# Interface edits in a nanobody designed against Tir

The target is the molecular chaperone Tir from Fulvivirga.

Target sequence: MDLNAFMQTYAEEIGGEYSEYDSKTSIIIVPLADDRFQTVLGKLKYSPRFDQLSIEFISKVCLYEPKMNLKALLEENANLNHSRFVISDEYIHVEAASFVDSATEEILKEIIQEVANVADEYEYKLTGEDIH

Starting nanobody, numbered sequentially along the chain: QVQLQESGGGLVQAGGSLRLSCAASGYISSIFRVGWYRQAPGKEREFVAAISSRGRLEYADSVKGRFTISRDNAKNTVYLQMNSLKPEDTAVYYCAARVLIDFLVKVYWGQGTQVTVSS

Predicted structure:
């Protein structure tokens, strides 16, 4: 499987944008409802625990602030199908991974959509711009 | 970081034409999409047309076949050619640029230009 070729083709399919970072890493800009957009980074990574190549999908949510309810984010992880909230480099991210050898295009599309939509939703919820 | 200036609005009779311009300045290298939106009094702002950095075009159904979006990269300007104008096209027209900065999408809006189509 060629991850960058898949990402480029999928971006075209959904009316998004594609940008290559290097041979193992690329970015898709995913169109969402209400003319919103969210970036998802796709990265090939060796998994030493499972001795397999995996694909990581990462979307940045917002800067972490100490007043945020991390317990609620951990509880929300149980409601997600493919992805999870993590903190990295002082940012909250939504991340997912899939093994290259077992991945289908259908599953990768589901993962990209979940990562993008959850990251966009929680940027809004966590920054306080939506009273709801 | 991005400034947008709309121009080309005005009063025109139904069936007429106008060309709107959206000139971009500032940090423009990361713009991946420029769109036109319009808002009539008492209505919500609605999408009209967009052009991506790679040239993908999108149009709202209500303007397909009448409006054409295009770009002049040398002038950093996006155009909206509006033909066969109808009174229902009357609105303030805004351009918006979507920019990728540090893996985040930012949106910058122009101040708007009035288009009035008389019967």
């Amino acid at each position: 499987m060629d991850l960058n070729a898949f990402m480029q083709t999928y971006a075209e399919e959904i009316g998004g944008e594609y940008s290559e970072y290097d041979s193992k890493t690329s970015i898709i800009i995913v169109p969402l409802a209400d003319d919103r957009f969210q970036t998802v980074l796709g990265k090939l990574k060796y998994s030493p625990r499972f001795d397999q190549l995996s694909i990581e999908f990462i979307s940045k949510v917002c800067l972490y602030e100490p007043k945020m309810n991390l317990k609620a984010l951990l509880e929300e992880n149980a409601n997600l199908n493919h992805s999870r909230f993590v903190i990295s480099d002082e940012y909250i991210h939504v991340e997912a991974a899939s093994f290259v050898d077992s991945a289908t295009e259908e599953i990768l599309k589901e993962i990209i959509q979940e990562v993008a939509n959850v990251a966009d939703e929680y940027e809004y919820k966590l920054t306080g711009e939506d009273i709801h | 970081q991005v400034q947008l200036q709309e121009s080309g609005g005005g009063l025109v009779q139904a069936g007429g034409s106008l060309r709107l311009s959206c000139a971009a300045s500032g940090y423009i290298s990361s713009i991946f999409r420029v769109g036109w939106y319009r808002q009539a009094p008492g209505k919500e702002r609605e999408f009209v047309a967009a052009i991506s950095s790679r040239g993908r075009l999108e149009y709202a159904d209500s303007v397909k076949g009448r409006f054409t979006i295009s770009r002049d990269n040398a002038k950093n300007t996006v155009y909206l050619q509006m033909n066969s104008l109808k009174p229902e096209d009357t609105a303030v027209y805004y351009c918006a640029a979507r920019v990728l900065i540090d893996f985040l999408v930012k949106v910058y809006w122009g101040q708007g230009t009035q288009v009035t189509v008389s019967s």

Structures and outcomes alike are computed, so rankings describe predicted interface quality, untested by experiment.

## 1. p.Ser53Asp and p.Arg56Ser

With p.Ser53Asp and p.Arg56Ser in CDR2, the binder ranks worse than the starting design, which remains the reference. Ser53 only grazes target Glu17, whereas Asp53 brings a like charge close to it. Arg56 hydrogen-bonds to the backbone of target Glu12 and rests on target Gly15, but the short serine makes no lasting contact. Repulsion, lost reach or both may be responsible.

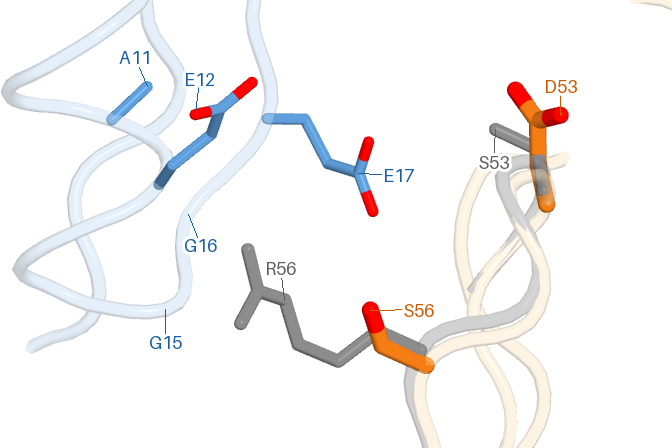
Edits p.Ser53Asp and p.Arg56Ser near target Glu12, Gly15 and Glu17, with old side chains gray, new ones orange and target residues blue. Each close-up shows one of several predicted models, with close polar atoms joined by dashes; the text goes by what most predictions agree on, which may be fewer bonds.

## 2. p.Arg98Tyr

The CDR3 edit p.Arg98Tyr leaves the ranking about the same and is not kept. Arginine forms a salt bridge with target Asp35, hydrogen-bonds to its backbone and lies against target Phe37. Tyrosine retains only the packing, suggesting that these polar bonds are dispensable or that the ring compensates for them.

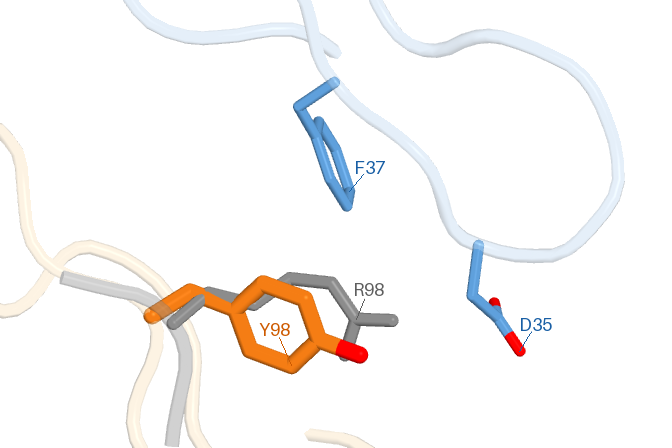
Edit p.Arg98Tyr beside target Asp35 and Phe37.

## 3. p.Phe103Leu

Also in CDR3, p.Phe103Leu ranks better and becomes the reference. Leucine preserves the packing on target Ile27 and the backbone hydrogen bond to target Thr39, but gives up target Leu41. Binder Phe32 also loses contact with target Glu17. A smaller hydrophobic side chain may fit this strand surface more easily, although the contacts alone do not explain the gain.

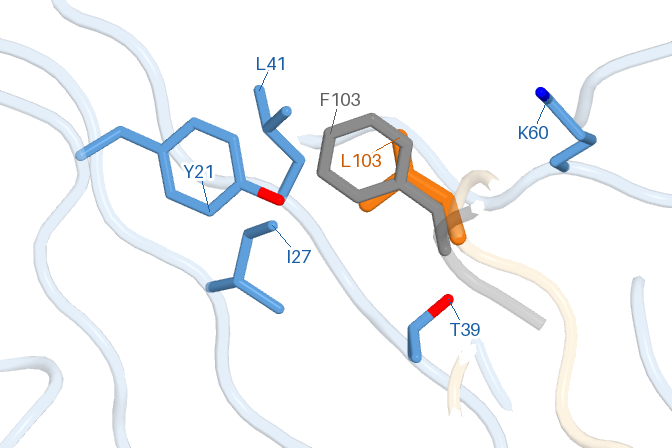
Edit p.Phe103Leu among target Ile27, Thr39 and Leu41.

## 4. p.Ser53Asp and p.Arg98Gly

Combining p.Ser53Asp with p.Arg98Gly ranks far worse, and the reference stands. No reliable pose emerges, so the new contacts are unknown. Glycine lacks a side chain to replace arginine against target Phe37 and may loosen CDR3, while aspartate may again repel target Glu17.

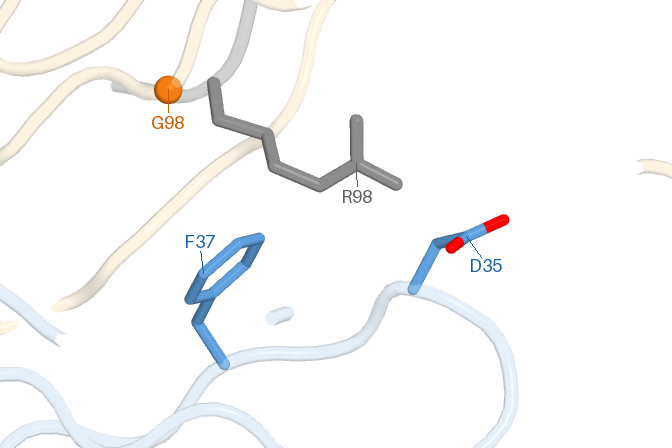
Edit p.Arg98Gly with target Asp35 and Phe37.

## 5. p.Arg33Val and p.Ser52Ile

The pair p.Arg33Val in CDR1 and p.Ser52Ile in CDR2 ranks far worse and is discarded. In the reference, Arg33 forms a salt bridge with target Asp35 and leans on target Phe37, while Ser52 hydrogen-bonds to target Glu17. The variant cannot be placed with confidence, plausibly because neither hydrophobic replacement can partner a carboxylate.

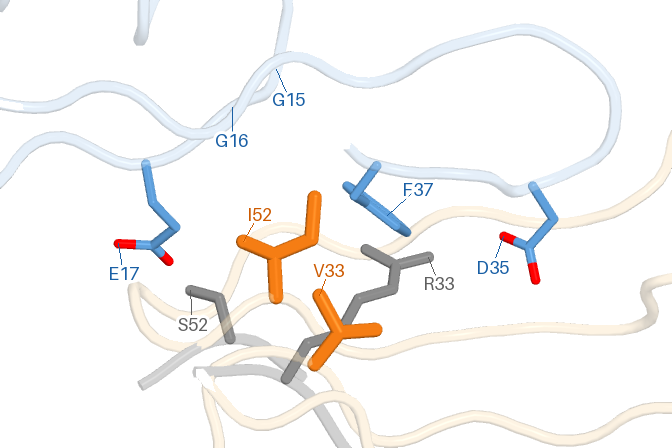
Edits p.Arg33Val and p.Ser52Ile with target Glu17, Asp35 and Phe37.

## 6. p.Arg98Asn

After p.Arg98Asn, the design ranks about level with the reference, which is retained. Asparagine loses arginine's bonds to target Asp35 but still touches target Phe37. As tyrosine behaves likewise, packing appears to matter more here than positive charge.

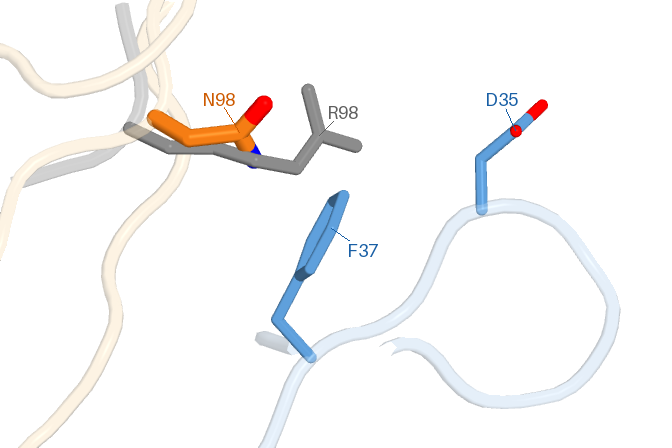
Edit p.Arg98Asn next to target Asp35 and Phe37.

## 7. p.Arg56Leu and p.Leu103Tyr

Together, p.Arg56Leu and p.Leu103Tyr rank worse, and neither is kept. Leu56 rests on target Gly15 as arginine does. Tyr103 spreads across target Tyr21, Ile27 and Leu41 but loses the backbone hydrogen bond to target Thr39, and neighbouring binder Asp102 loses its bonds to target Lys60. The bulky ring may displace CDR3, a cost that new contacts from binder Phe32 and Ser53 to target Glu17 apparently fail to offset.

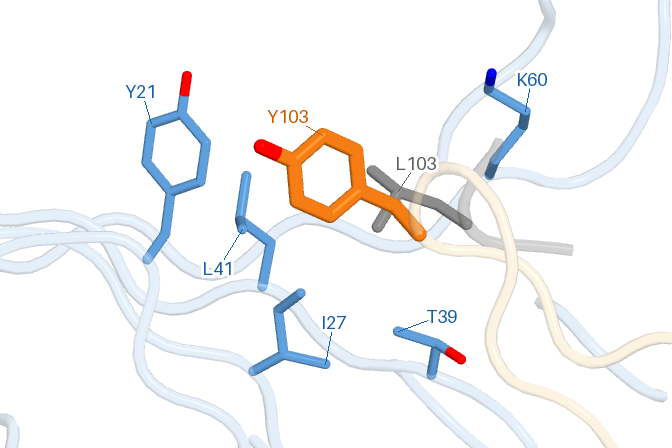
Edit p.Leu103Tyr among target Tyr21, Ile27, Thr39 and Leu41.

## 8. p.Arg98Lys and p.Leu103Lys

The variant carrying p.Arg98Lys and p.Leu103Lys ranks worse and is set aside. Lys98 reproduces arginine's contacts, and Lys103 adds target Tyr21 and Leu41 to those of leucine. Binder Arg54 gains a salt bridge to target Glu17, but binder Asp102 loses its backbone hydrogen bond to target Lys60. That loss, or placing a charge on a largely hydrophobic patch, could explain the decline.

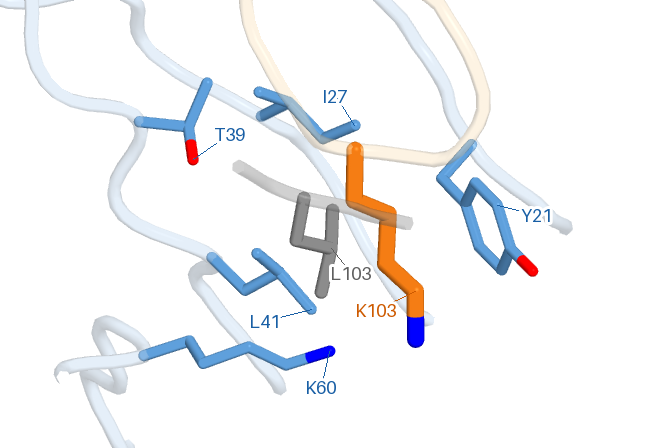
Edit p.Leu103Lys with target Tyr21, Ile27, Leu41 and Lys60.

## 9. p.Arg54Ser and p.Arg98Phe

Introducing p.Arg54Ser and p.Arg98Phe gives a design that ranks better, and both edits carry forward. In CDR2, Arg54 only brushes target Glu17 and Tyr18, whereas the compact serine hydrogen-bonds to that glutamate. Phe98 gives up the bonds to target Asp35 and sets an aromatic ring against target Phe37. Either edit could supply the gain.

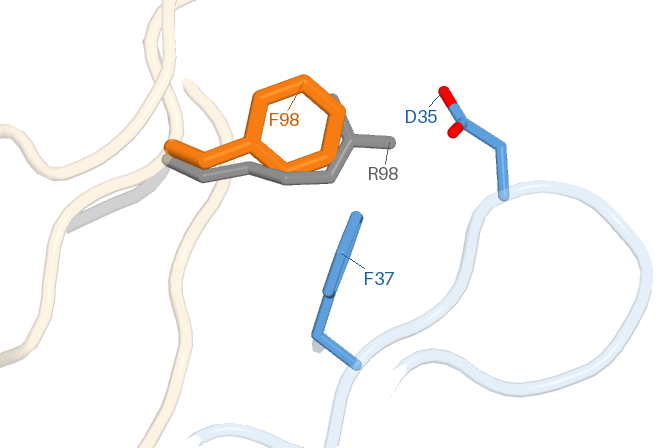
Edit p.Arg98Phe beside target Asp35 and Phe37.

## 10. p.Ser52Lys and p.Ser54Lys

With p.Ser52Lys and p.Ser54Lys, the binder ranks worse, so the serines stay. Their hydrogen bonds to target Glu17 disappear in the variant, although binder Ser53 picks one up. Lys52 lies against the glutamate and bonds to the backbone of target Gly15, while Lys54 scarcely reaches target Tyr18. Neither forms a salt bridge, suggesting that a well-placed hydroxyl serves better than a long, oppositely charged side chain.

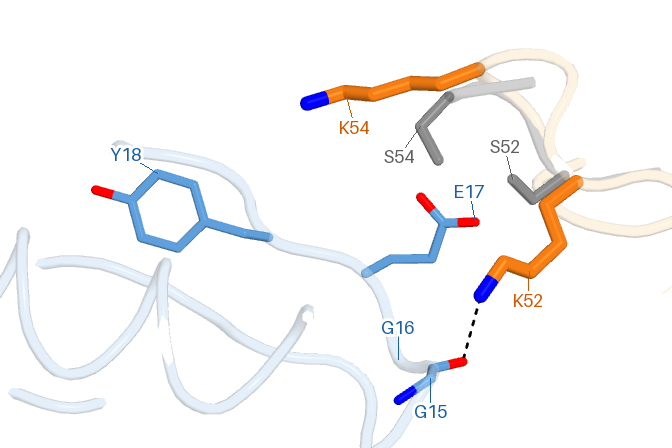
Edits p.Ser52Lys and p.Ser54Lys near target Gly15, Glu17 and Tyr18.

## 11. p.Ser54Val and p.Asp102Gln

Pairing p.Ser54Val with p.Asp102Gln ranks worse and leaves the reference unchanged. Valine has no hydroxyl to offer target Glu17. In CDR3, Gln102 keeps the backbone hydrogen bond to target Lys60 but, being neutral, loses the salt bridge. Either loss may outweigh the contacts that binder Phe32 and Ser53 gain with target Glu17.

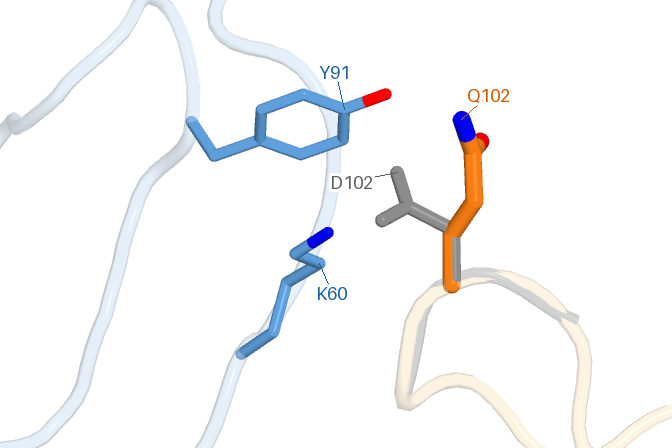
Edit p.Asp102Gln near target Lys60 and Tyr91.

## 12. p.Leu100Val and p.Leu104Arg

The ranking hardly moves with the CDR3 edits p.Leu100Val and p.Leu104Arg, which are not adopted. Val100 settles against target Ile29 and Thr39, which leucine only skims. Arg104 still lies along target Lys60 and adds a salt bridge to target Glu123, while binder Leu103 loses packing on target Thr39. These changes may be minor or may cancel.

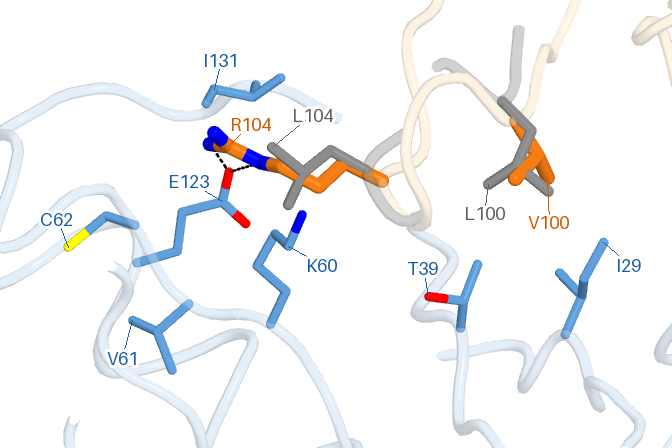
Edits p.Leu100Val and p.Leu104Arg with target Ile29, Thr39, Lys60 and Glu123.

## 13. p.Arg56Leu and p.Leu104Glu

A design with p.Arg56Leu and p.Leu104Glu ranks far worse and is dropped. Leu56 maintains contact with target Gly15, but Glu104 largely loses leucine's packing on target Lys60 despite its complementary charge. Although some contacts form elsewhere, binder Arg33 loses its salt bridge to target Asp35, and binder Ser52 and Ser54 release target Glu17. Such distant losses suggest a shift of the whole interface.

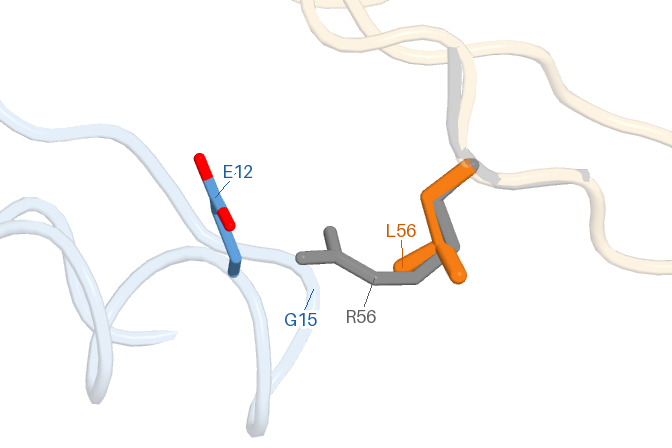
Edit p.Arg56Leu near target Glu12 and Gly15, with the old binder laid onto the new pose.

## 14. p.Phe32Met

On its own, the CDR1 edit p.Phe32Met ranks far worse, so phenylalanine stays. Its ring covers target Ile29 and Phe37 in the reference, whereas the variant has no dependable pose. Since methionine is also hydrophobic, the ring's size and flat, rigid shape probably matter.

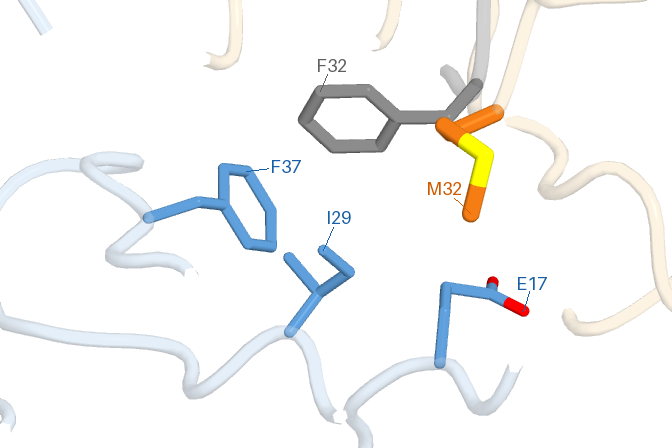
Edit p.Phe32Met with target Glu17, Ile29 and Phe37.

## 15. p.Arg33Met

The neighbouring edit p.Arg33Met ranks far worse and is not retained. Methionine preserves arginine's packing against target Phe37 but cannot form the salt bridge to target Asp35. With no other edit present, this points to the charge pair as a major support of the predicted interface.

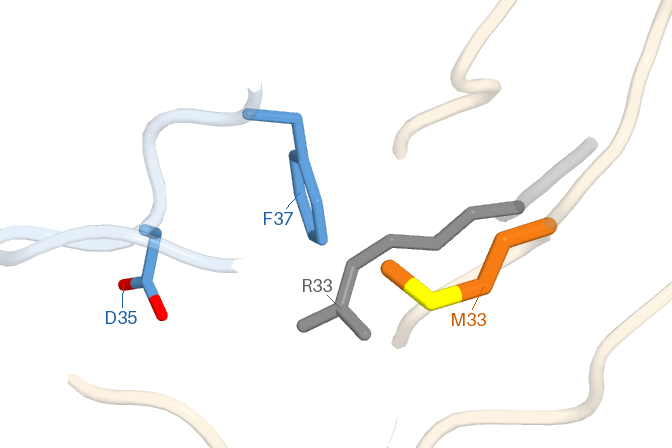
Edit p.Arg33Met beside target Asp35 and Phe37.

## 16. p.Phe98Tyr and p.Leu100Val

With p.Phe98Tyr and p.Leu100Val, the design ranks better and becomes the reference. Tyr98 stays against target Phe37, while Val100 meets target Ile29 and Thr39 more closely than leucine does. Binder Phe32 regains target Glu17, though binder Glu58 approaches the like charge of target Asp35. Closer packing may help, but valine brings no net gain alongside Arg104 in step 12, so the credit belongs to the pair.

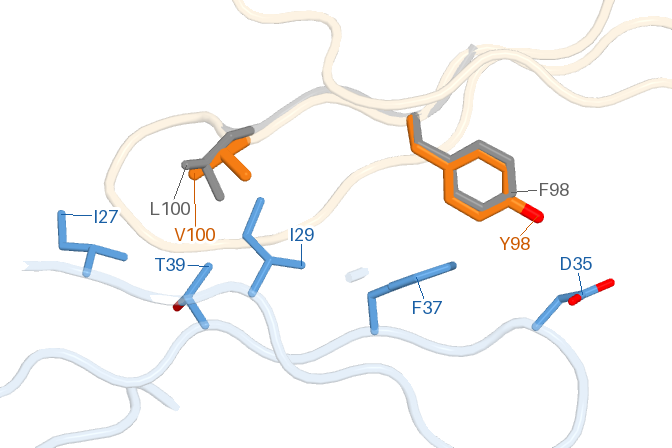
Edits p.Phe98Tyr and p.Leu100Val with target Ile29, Phe37 and Thr39.

## 17. p.Leu103Val and p.Leu104Ser

Shortening adjacent CDR3 side chains through p.Leu103Val and p.Leu104Ser ranks worse, and the leucines remain. Val103 keeps the backbone hydrogen bond to target Thr39 but trades target Ile27 for Leu41 and Lys60. Leu104 lies against target Lys60 and His132, whereas serine only grazes the lysine. Reduced nonpolar coverage at either position is a plausible cause.

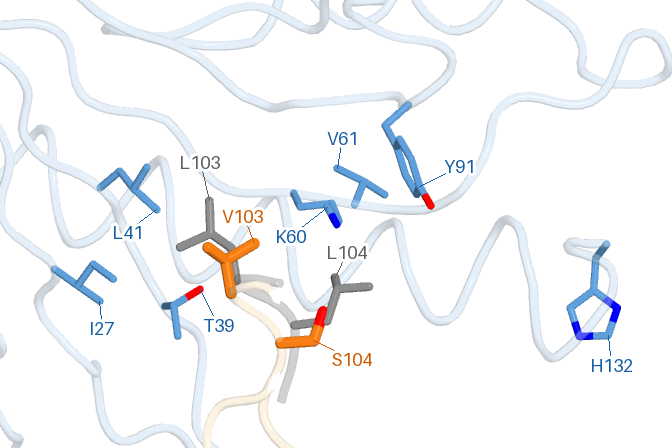
Edits p.Leu103Val and p.Leu104Ser among target Ile27, Leu41, Lys60 and His132.

## 18. p.Phe32Val

The single edit p.Phe32Val ranks far worse, and the reference holds. Valine still touches target Glu17 and Ile29 but no longer reaches target Phe37, and binder Ser52 and Ser54 lose their hydrogen bonds to target Glu17. Taken with the methionine result, this suggests that the ring helps seat the binder, including CDR2.

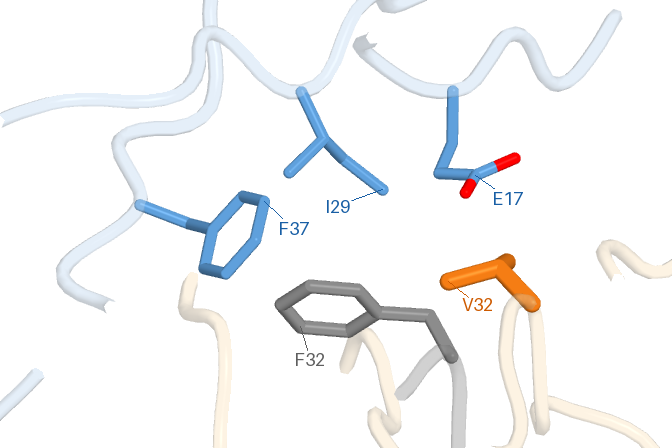
Edit p.Phe32Val beside target Glu17, Ile29 and Phe37.

## What the target wants from a binder

The best design overall is the reference from step 16, carrying p.Arg54Ser, p.Arg98Tyr, p.Leu100Val and p.Phe103Leu relative to the start. It ranks far better than the starting design, and its interface is predicted with confidence.

Final sequence: QVQLQESGGGLVQAGGSLRLSCAASGYISSIFRVGWYRQAPGKEREFVAAISSSGRLEYADSVKGRFTISRDNAKNTVYLQMNSLKPEDTAVYYCAAYVVIDLLVKVYWGQGTQVTVSS

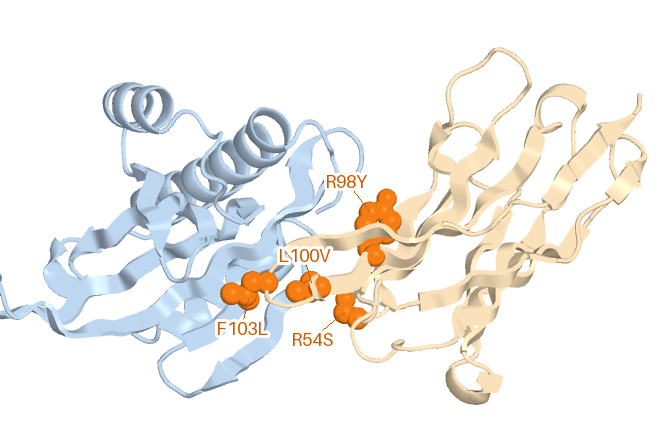
The final complex, with the target pale blue, the binder pale orange and side chains that differ from the start as orange spheres.

The predictions most clearly favor an aromatic ring at binder position 32, over target Ile29 and Phe37, and arginine at 33, paired with target Asp35. Position 98 is more permissive: tyrosine, phenylalanine, asparagine and arginine are all tolerated against target Phe37. At 103, leucine is preferred, touching target Ile27 while keeping the backbone bond to target Thr39.

Paired edits give less certain guidance. They favor serines at binder positions 52 and 54 for target Glu17, arginine at 56 by the target's Gly15 loop, and valine at 100 alongside Tyr98. Target Lys60 appears best served by aspartate at binder position 102 and a side chain with a substantial nonpolar stretch, leucine or arginine, at 104.

Above all, the predictions disfavor losing the ring at 32 or the charge at 33. Designs also rank worse when their edits include an acid at 53 or 104, glycine at 98, lysine or a branched hydrophobic residue at 52 or 54, or a bulky or charged residue at 103.